# Tuning a nanobody against a bacterial glycosyltransferase

The target is a family 2/family 8 glycosyltransferase from Candidatus Kaiserbacteria, possibly just one domain of it.

Target sequence: MEQNTSITFSFIVRAYNAKKTLGRAIESALSQDFDGPYEVIVVDDGSTDGTAEVLSSFTDERISLIQQENKGLIGASQTGLEAARGVVIMLLDADDESFSHTIRTVMPKFADSSIDYVYGDYHEEFEGTTKLVKASDVFKVPAGGIAWRREKLRVAGGFVGDTIFPEYELLLRMWGSWRGTYIAESLFLYHRDVSSITGDRKLVERAIEIICAKFPERAEQVNLIRSYDPLAT

The binder is a 117-residue nanobody, numbered sequentially rather than by an antibody scheme.

Starting sequence: QVQLVESGGGLVQAGGSLRLSCAASGITFRIFYMAWYRQDPGKQRALVARIYVRGYIDYDDSVKGRFTISRDNAKNTVHLQMNSLKPEDTAVYYCNAVDSSTPESYWGQGTQVTVSS

Co-folded model of the target and the binder:
């Protein structure tokens, strides 16, 4: 009898000084209503607050931990991608949550071999208030709301550059070559916090300027990114 | 109609113990994150302890080793065992439930805990 060890889906959890929130993120990733094999790769990106010790509370064999010196969101994303074995991957920030339906909602779309990525709606939590955000365009969806065909990411060279928005850099780099599809379902809960990386307006503005300068030929998409305000209430 | 009903609060001397209980109805209890929050006068509610669907538990640092959260999915209850109580533990304690499949949150009416010196 052949033992099935093929992984169909990988969560890549990017963690930096996330002791207070990582347990919630992992718990949500493990709580999928999905029968196929999947994995949760936690990339501890040089934390100094005891973030990695949170994993001692979990005995689930689907979890793997990678500890590294701090390389930022791009470096953590790339480390996770290089370790991922899933046909499909999704990023999950250590301060966010997946939903129990997330994997079973996105996976069927990838049965169409022409689909390279999937994006959907999300819930946003800010100061105790939660709202549904309908995706209007993939360039307005946080990283946790996008699922990717892993093979396509690897062939494209993965997450590169010097930005806090590796998903948008990748989409711009591959624009015209990749095909995406929208799902009218909420795929994750985004916990917005003014102290997070996206809570720093100068950092966000600089990251957007760097991306837009790299892809001047993508003017329409660049304008969508420039109009994105991750700090809006 | 979702209802969360707290019980077990009251007056206790420092060093004593209390056991808070929260009975839930109108939800599919086993898929909810359950928590206890506290509210001090003039402040926002703060997390004391949360127990997740798969049994992960998150405690505020100030109560670690003294408080224990537990859940009974058969009885639809969550409990907070509060040991070695201090006067600074005095607050209104609220039961909180969050749906793990949608981010809907529900609150009880609160129960007063008063710890005298």
């Amino acid at each position: 009898m052949e033992q099935n060890t093929s992984i169909t889906f990988s969560f890549i959890v990017r963690a930096y000084n996330a002791k207070k929130t990582l347990g919630r993120a992992i718990e949500s990733a493990l709580s999928q209503d999905f029968d196929g094999p999947y994995e949760v790769i936690v990339v501890d990106d040089g934390s100094t607050d005891g973030t990695a010790e949170v994993l001692s509370s979990f005995t689930d064999e689907r979890i793997s931990l990678i500890q590294q010196e701090n390389k930022g969101l791009i470096g953590a994303s790339q480390t996770g991608l290089e370790a991922a074995r899933g046909v499909v991957i999704m990023l999950l920030d250590a301060d966010d949550e997946s939903f129990s339906h997330t994997i079973r909602t996105v996976m069927p779309k990838f049965a169409d071999s022409s689909i390279d990525y999937v994006y959907g709606d999300y819930h946003e939590e800010f100061e105790g208030t939660t709202k549904l955000v309908k995706a209007s365009d993939v360039f307005k969806v946080p990283a946790g709301g996008i699922a990717w065909r892993r093979e396509k990411l690897r062939v494209a060279g993965g997450f590169v550059g010097d930005t806090i928005f590796p998903e948008y850099e990748l989409l711009l780099r591959m624009w015209g070559s990749w095909r995406g599809t929208y799902i009218a379902e909420s795929l994750f809960l985004y916990h917005r916090d003014v102290s997070s990386i996206t809570g720093d307006r100068k950092l966000v503005e600089r990251a957007i300027e760097i991306i837009c300068a790299k892809f001047p030929e993508r003017a329409e998409q660049v304008n969508l990114i420039r109009s994105y305000d991750p700090l809006a209430t | 109609q979702v209802q969360l009903v707290e019980s077990g609060g009251g007056l206790v001397q420092a060093g004593g113990s209390l056991r808070l209980s929260c009975a839930a109805s109108g939800i599919t209890f086993r898929i909810f994150y359950m928590a206890w929050y506290r509210q001090d006068p003039g402040k926002q509610r703060a997390l004391v302890a949360r127990i997740y669907v798969r049994g992960y538990i998150d405690y505020d640092d100030s109560v670690k080793g003294r408080f224990t959260i537990s859940r009974d999915n058969a009885k639809n209850t969550v409990h907070l065992q509060m040991n070695s109580l201090k006067p600074e533990d005095t607050a209104v304690y609220y039961c909180n439930a969050v749906d793990s499949s949608t981010p809907e949150s529900y609150w009880g009416q609160g129960t007063q805990v008063t710890v005298s010196s």

The target's site includes a helix bearing G23, R24 and E27, a nearby stretch from V54 to R62, and a patch around F99, H123 and T130. All structures and mutation effects here come from computational prediction, not measurement. Each variant mutates the incumbent, the best nanobody so far, and is compared with it.

## CDR2 and the target helix

The first variant is Y52F+Y56L+S100K. In CDR2, Y52 rests on the target's R24 and E27, and Y56 on its G23, V54, S57 and F58. CDR3's S100 only grazes the target. Predicted affinity is lower. F52 keeps its partners and K100 meets target S31, but L56 loses V54 and S57, and CDR2's backbone hydrogen bonds to E27 disappear. Leucine may cover this surface less well than tyrosine.

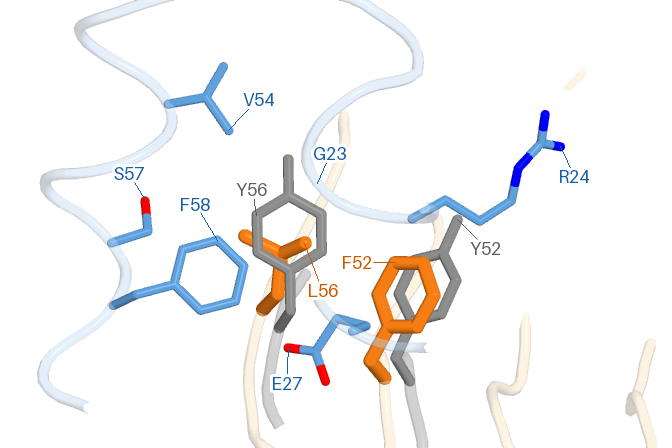
Y56L and Y52F beside target G23, R24, E27 and F58, with old side chains gray, new ones orange and target residues blue. Throughout, dashed lines are the polar contacts of just the one model drawn; the discussion ignores those that don't recur across predictions.

Y52I+R54S+S101A+T102V changes Y52, two lightly touching CDR3 residues, and R54, which forms a salt bridge with target D60 and lies against E27, L30 and S31. It is predicted to bind far worse. The model cannot place it reliably, perhaps because both a ring and a charge pair are gone.

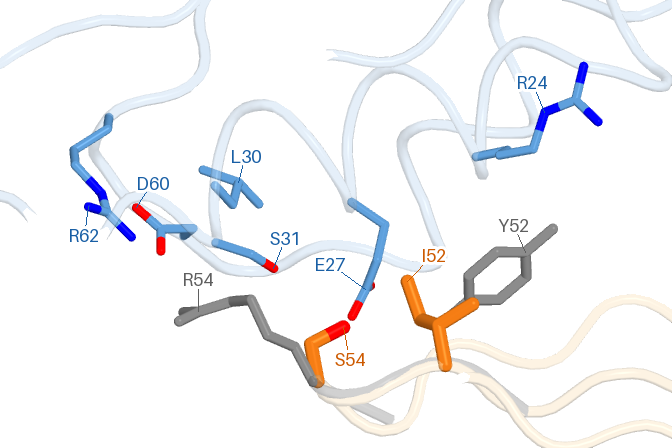
R54S and Y52I, overlaid on the earlier pose, with target R24, E27 and D60.

V53L+R54G+G55Y rewrites the tip of CDR2, where V53 and R54 hydrogen-bond to target E27 through their backbones and G55 brushes it. This is predicted to be very harmful. No dependable complex emerges. Glycine cannot replace arginine's reach or charge, and moving a glycine may also reshape the turn.

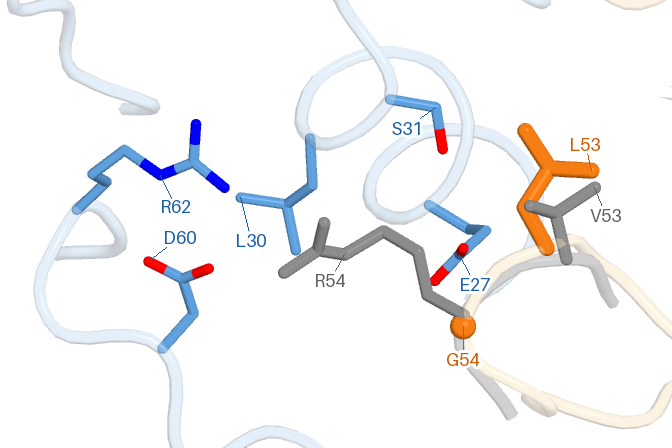
R54G and V53L with target E27, L30 and D60.

In F32L+Y52F+T102N, CDR1's F32 has no steady partner, Y52 sits on target R24 and E27, and T102 skims target F99. Predicted affinity is far higher, and this becomes the incumbent. F52 keeps the same partners, so the hydroxyl seems dispensable, while L32 and N102 touch only lightly. Y56 takes over backbone hydrogen bonding to E27 from V53 and R54, and the binder's R30 pairs with target D33. The loops may seat better, but no single mutation can take the credit.

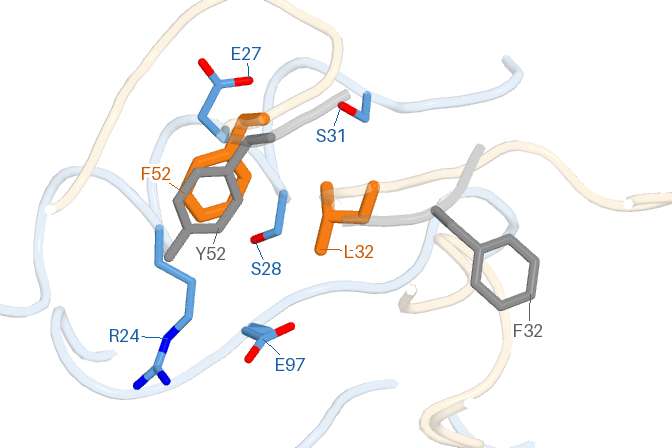
Y52F and F32L with target R24, E27, S28 and S31.

## CDR3 and the F99 patch

T28I+D58E+P103G alters T28, which has no steady contact, D58, at the edge of target K20, and P103, which nestles against target F99, H123, T130 and L189. The set is predicted to be harmless but no help, so the incumbent stays. G103 gives up most of proline's packing, while the binder's Y33 and R50 settle against target R24. Gains and losses may cancel.

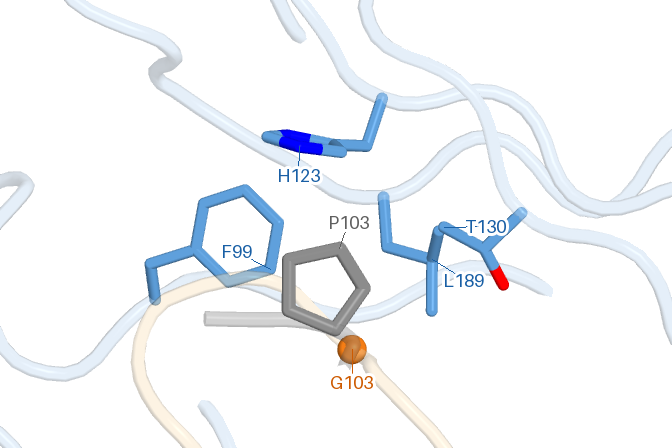
P103G with target F99, H123, T130 and L189.

L32P+F52L+G55P+P103L replaces the same proline, the ring on target R24 and E27, and two light contacts with E27. The result is a much poorer predicted binder. Its position on the target is uncertain, though new prolines could plausibly distort both CDR1 and CDR2.

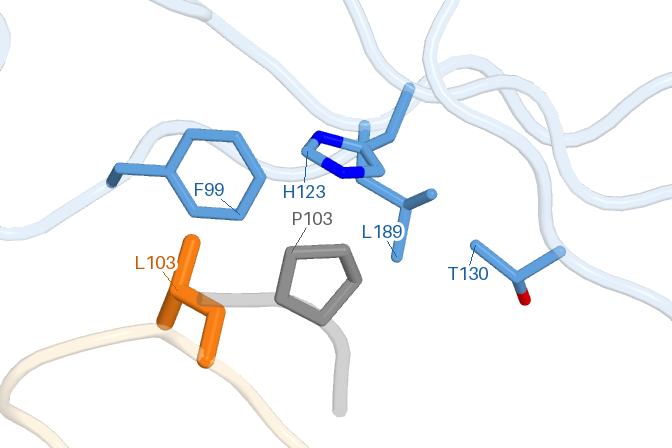
P103L, overlaid on the earlier pose, with target F99, H123 and T130.

## Position 56 and its neighbors

R50L+Y56F+D58Y removes a positive charge near target R24, the hydroxyl of Y56, which spans target G23, E27, V54, S57 and F58, and an acid near K20. It is predicted to weaken binding greatly. With no trustworthy pose, the cause is unclear, but easing a like-charge pairing is not enough here.

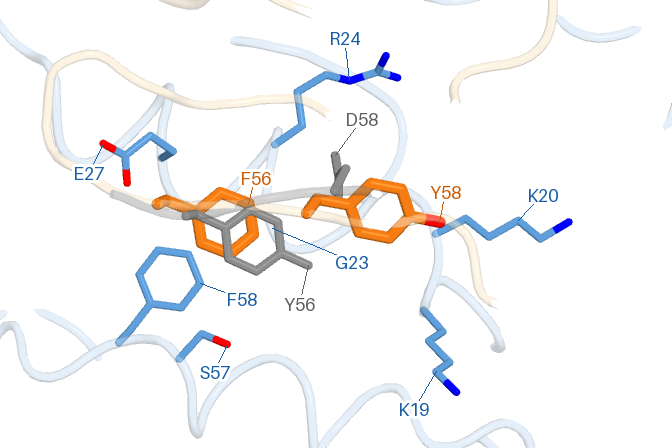
Y56F and D58Y with target K20, G23, E27 and F58.

G55R+Y56P+N102S swaps that same tyrosine, along with G55 and N102, which skim target E27 and F99 respectively. Predicted affinity falls sharply. P56 retains only S57 and F58, and R55 finds no steady partner. Proline lacks both tyrosine's reach and a backbone NH, which probably costs it the hold on the helix.

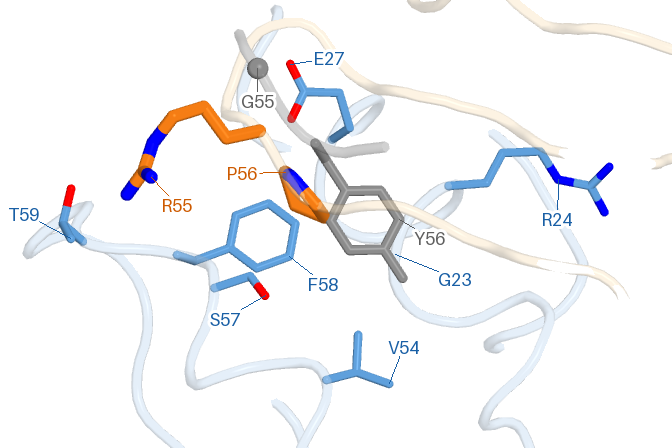
Y56P and G55R with target G23, E27, S57 and F58.

## CDR3 along target residues 99 to 130

F29S+V53T+S100K changes two residues without steady contacts, plus binder S100, which now hydrogen-bonds to the target's own S100. The combination is predicted to be helpful and becomes the incumbent. K100 keeps the backbone-to-backbone bond and adds a salt bridge to target D33, while the binder's R54 gains one to E27. Better charge pairing may explain it, although S100K was also in the first, weaker variant.

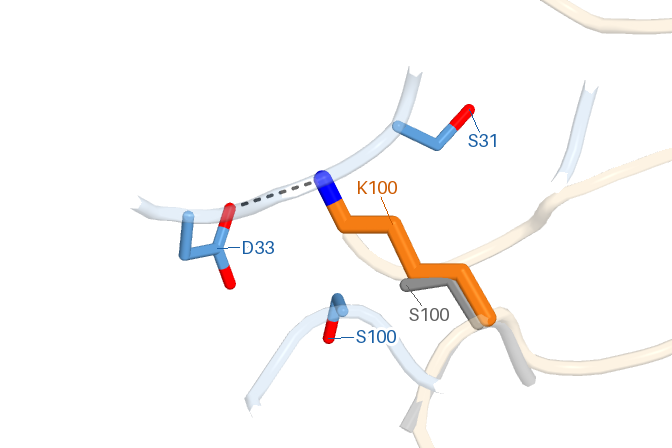
S100K with target S31, D33 and S100.

L32K+R50P+S101L+P103K touches every CDR. L32 and S101 make glancing contacts, R50 sits near target R24, and P103 fills the F99 patch. This variant is predicted to bind much worse. It yields no convincing arrangement. Lysine may suit that largely nonpolar patch poorly, or proline may disrupt the strand leading into CDR2.

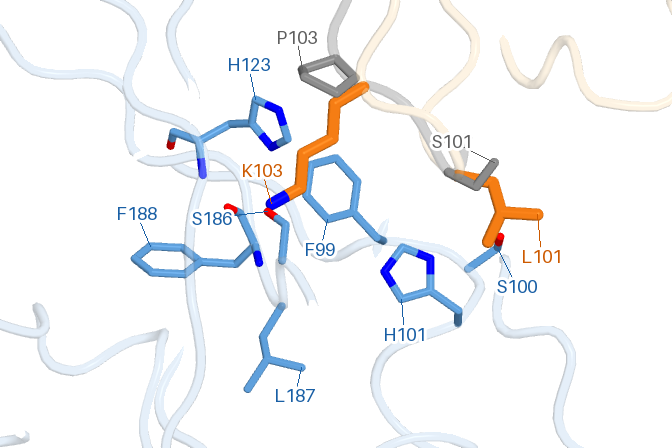
P103K and S101L, overlaid on the earlier pose, with target F99, H101 and H123.

T28I+D58E+V98G+P103G repeats an earlier trio, including removal of the proline on the F99 patch, and also trims V98, which has no steady contact. It is a better predicted binder and takes over as incumbent. G103 trades packing for a backbone hydrogen bond to target T130, while K100's bridge to D33 disappears. Two glycines may let CDR3 settle differently. The trio was neutral before, but the background has also changed, so V98G is not isolated.

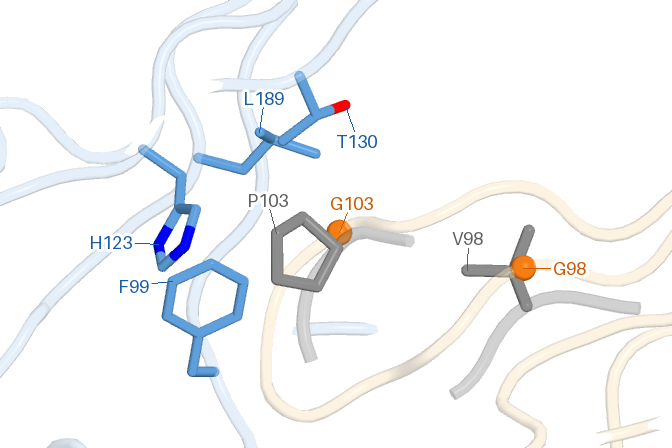
P103G and V98G with target F99, H123, T130 and L189.

## The contacts around target E27

R54F+Y56E+G103A replaces the arginine bridging target E27 and D60, the tyrosine between G23 and F58, and the glycine bonded to T130. Predicted affinity is far lower. No reliable pose is found. Removing a positive charge and adding a negative one beside E27 is a likely problem.

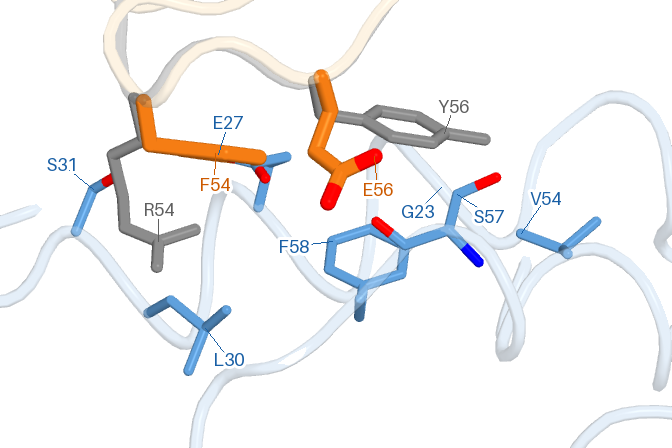
R54F and Y56E, overlaid on the earlier pose, with target E27, L30 and F58.

F52R+R54S+K100T+N102S alters the ring on target R24 and E27, the bridging arginine, and the CDR3 residues lying against target S100 and H123. It is predicted to be severely harmful. The model cannot settle on a complex. An arginine at 52 could be repelled by R24, and serine at 54 cannot form salt bridges.

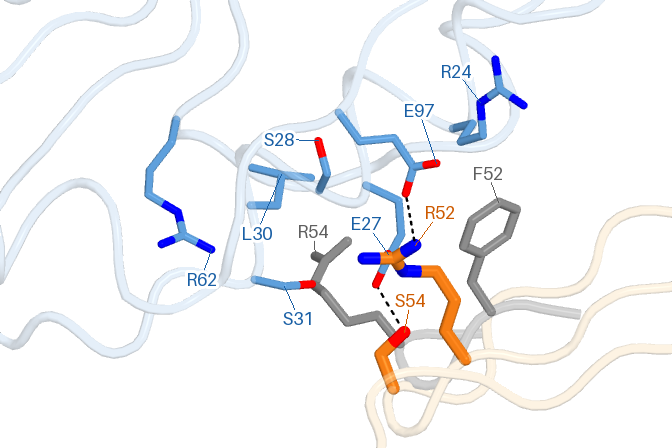
R54S and F52R with target R24, E27, L30 and R62.

Y33F+F52L+Y56H+G103P changes Y33, which brushes target R24, both CDR2 rings on the helix, and the glycine at T130. It is predicted to weaken binding substantially. P103 packs on the F99 patch again and L52 still reaches the helix. H56 hydrogen-bonds to target S57 but leaves G23 and E27, and R54 loses D60. Smaller side chains may let CDR2 slip.

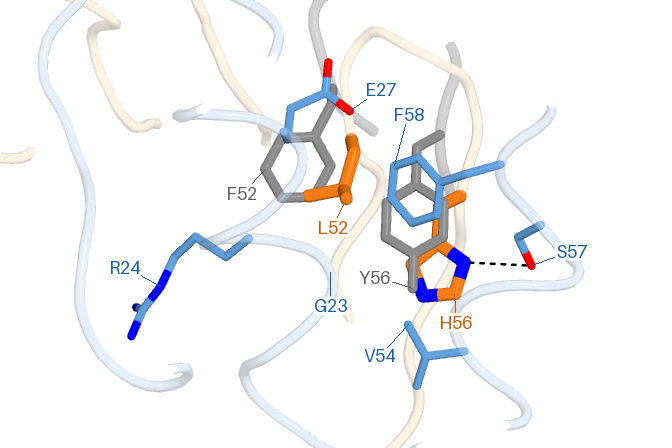
Y56H and F52L with target G23, R24, E27 and S57.

F52R+Y56V+E58N also replaces both rings, plus E58, which grazes target K20, G23 and R24. This is a far poorer predicted binder. Its pose is unresolved, but it loses aromatic surface and becomes more positive near R24, either of which could hurt.

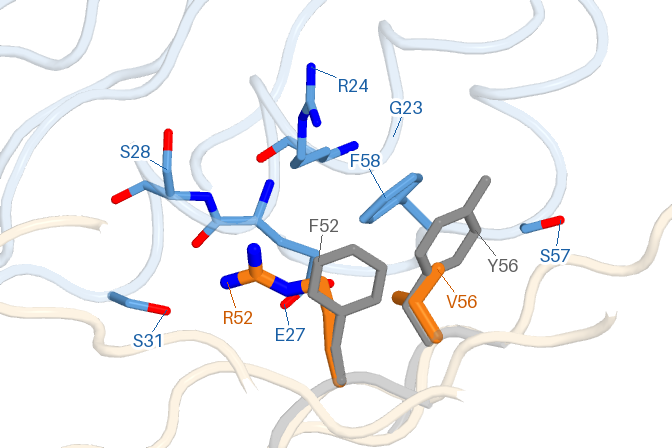
Y56V and F52R, overlaid on the earlier pose, with target G23, R24, E27 and F58.

## What this target wants

The best design combines F32L+Y52F+T102N, F29S+V53T+S100K and T28I+D58E+V98G+P103G. It is predicted to bind far better than the start, with a confidently modelled interface.

Final sequence: QVQLVESGGGLVQAGGSLRLSCAASGIISRILYMAWYRQDPGKQRALVARIFTRGYIEYDDSVKGRFTISRDNAKNTVHLQMNSLKPEDTAVYYCNAGDKSNGESYWGQGTQVTVSS

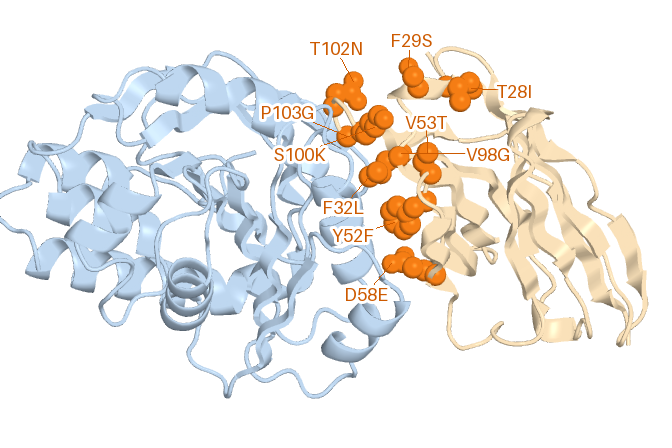
The final complex, with the target pale blue, the binder pale orange and side chains that differ from the start as orange spheres.

The predictions favor a CDR2 with an aromatic ring at 52 against target R24 and E27, arginine at 54 between E27 and D60, and tyrosine at 56 spanning G23 to F58. In CDR1, L32 rests on target S28. In CDR3, they favor K100 paired backbone to backbone with target S100, N102 on H123, and a flexible G103 that can bond to T130.

Mutations always came in groups, so individual preferences remain inferences. Still, the predictions argue against non-aromatic residues at 52, replacing R54, Y56 or G55, new prolines in CDR1 or CDR2, and leucine or lysine at 103.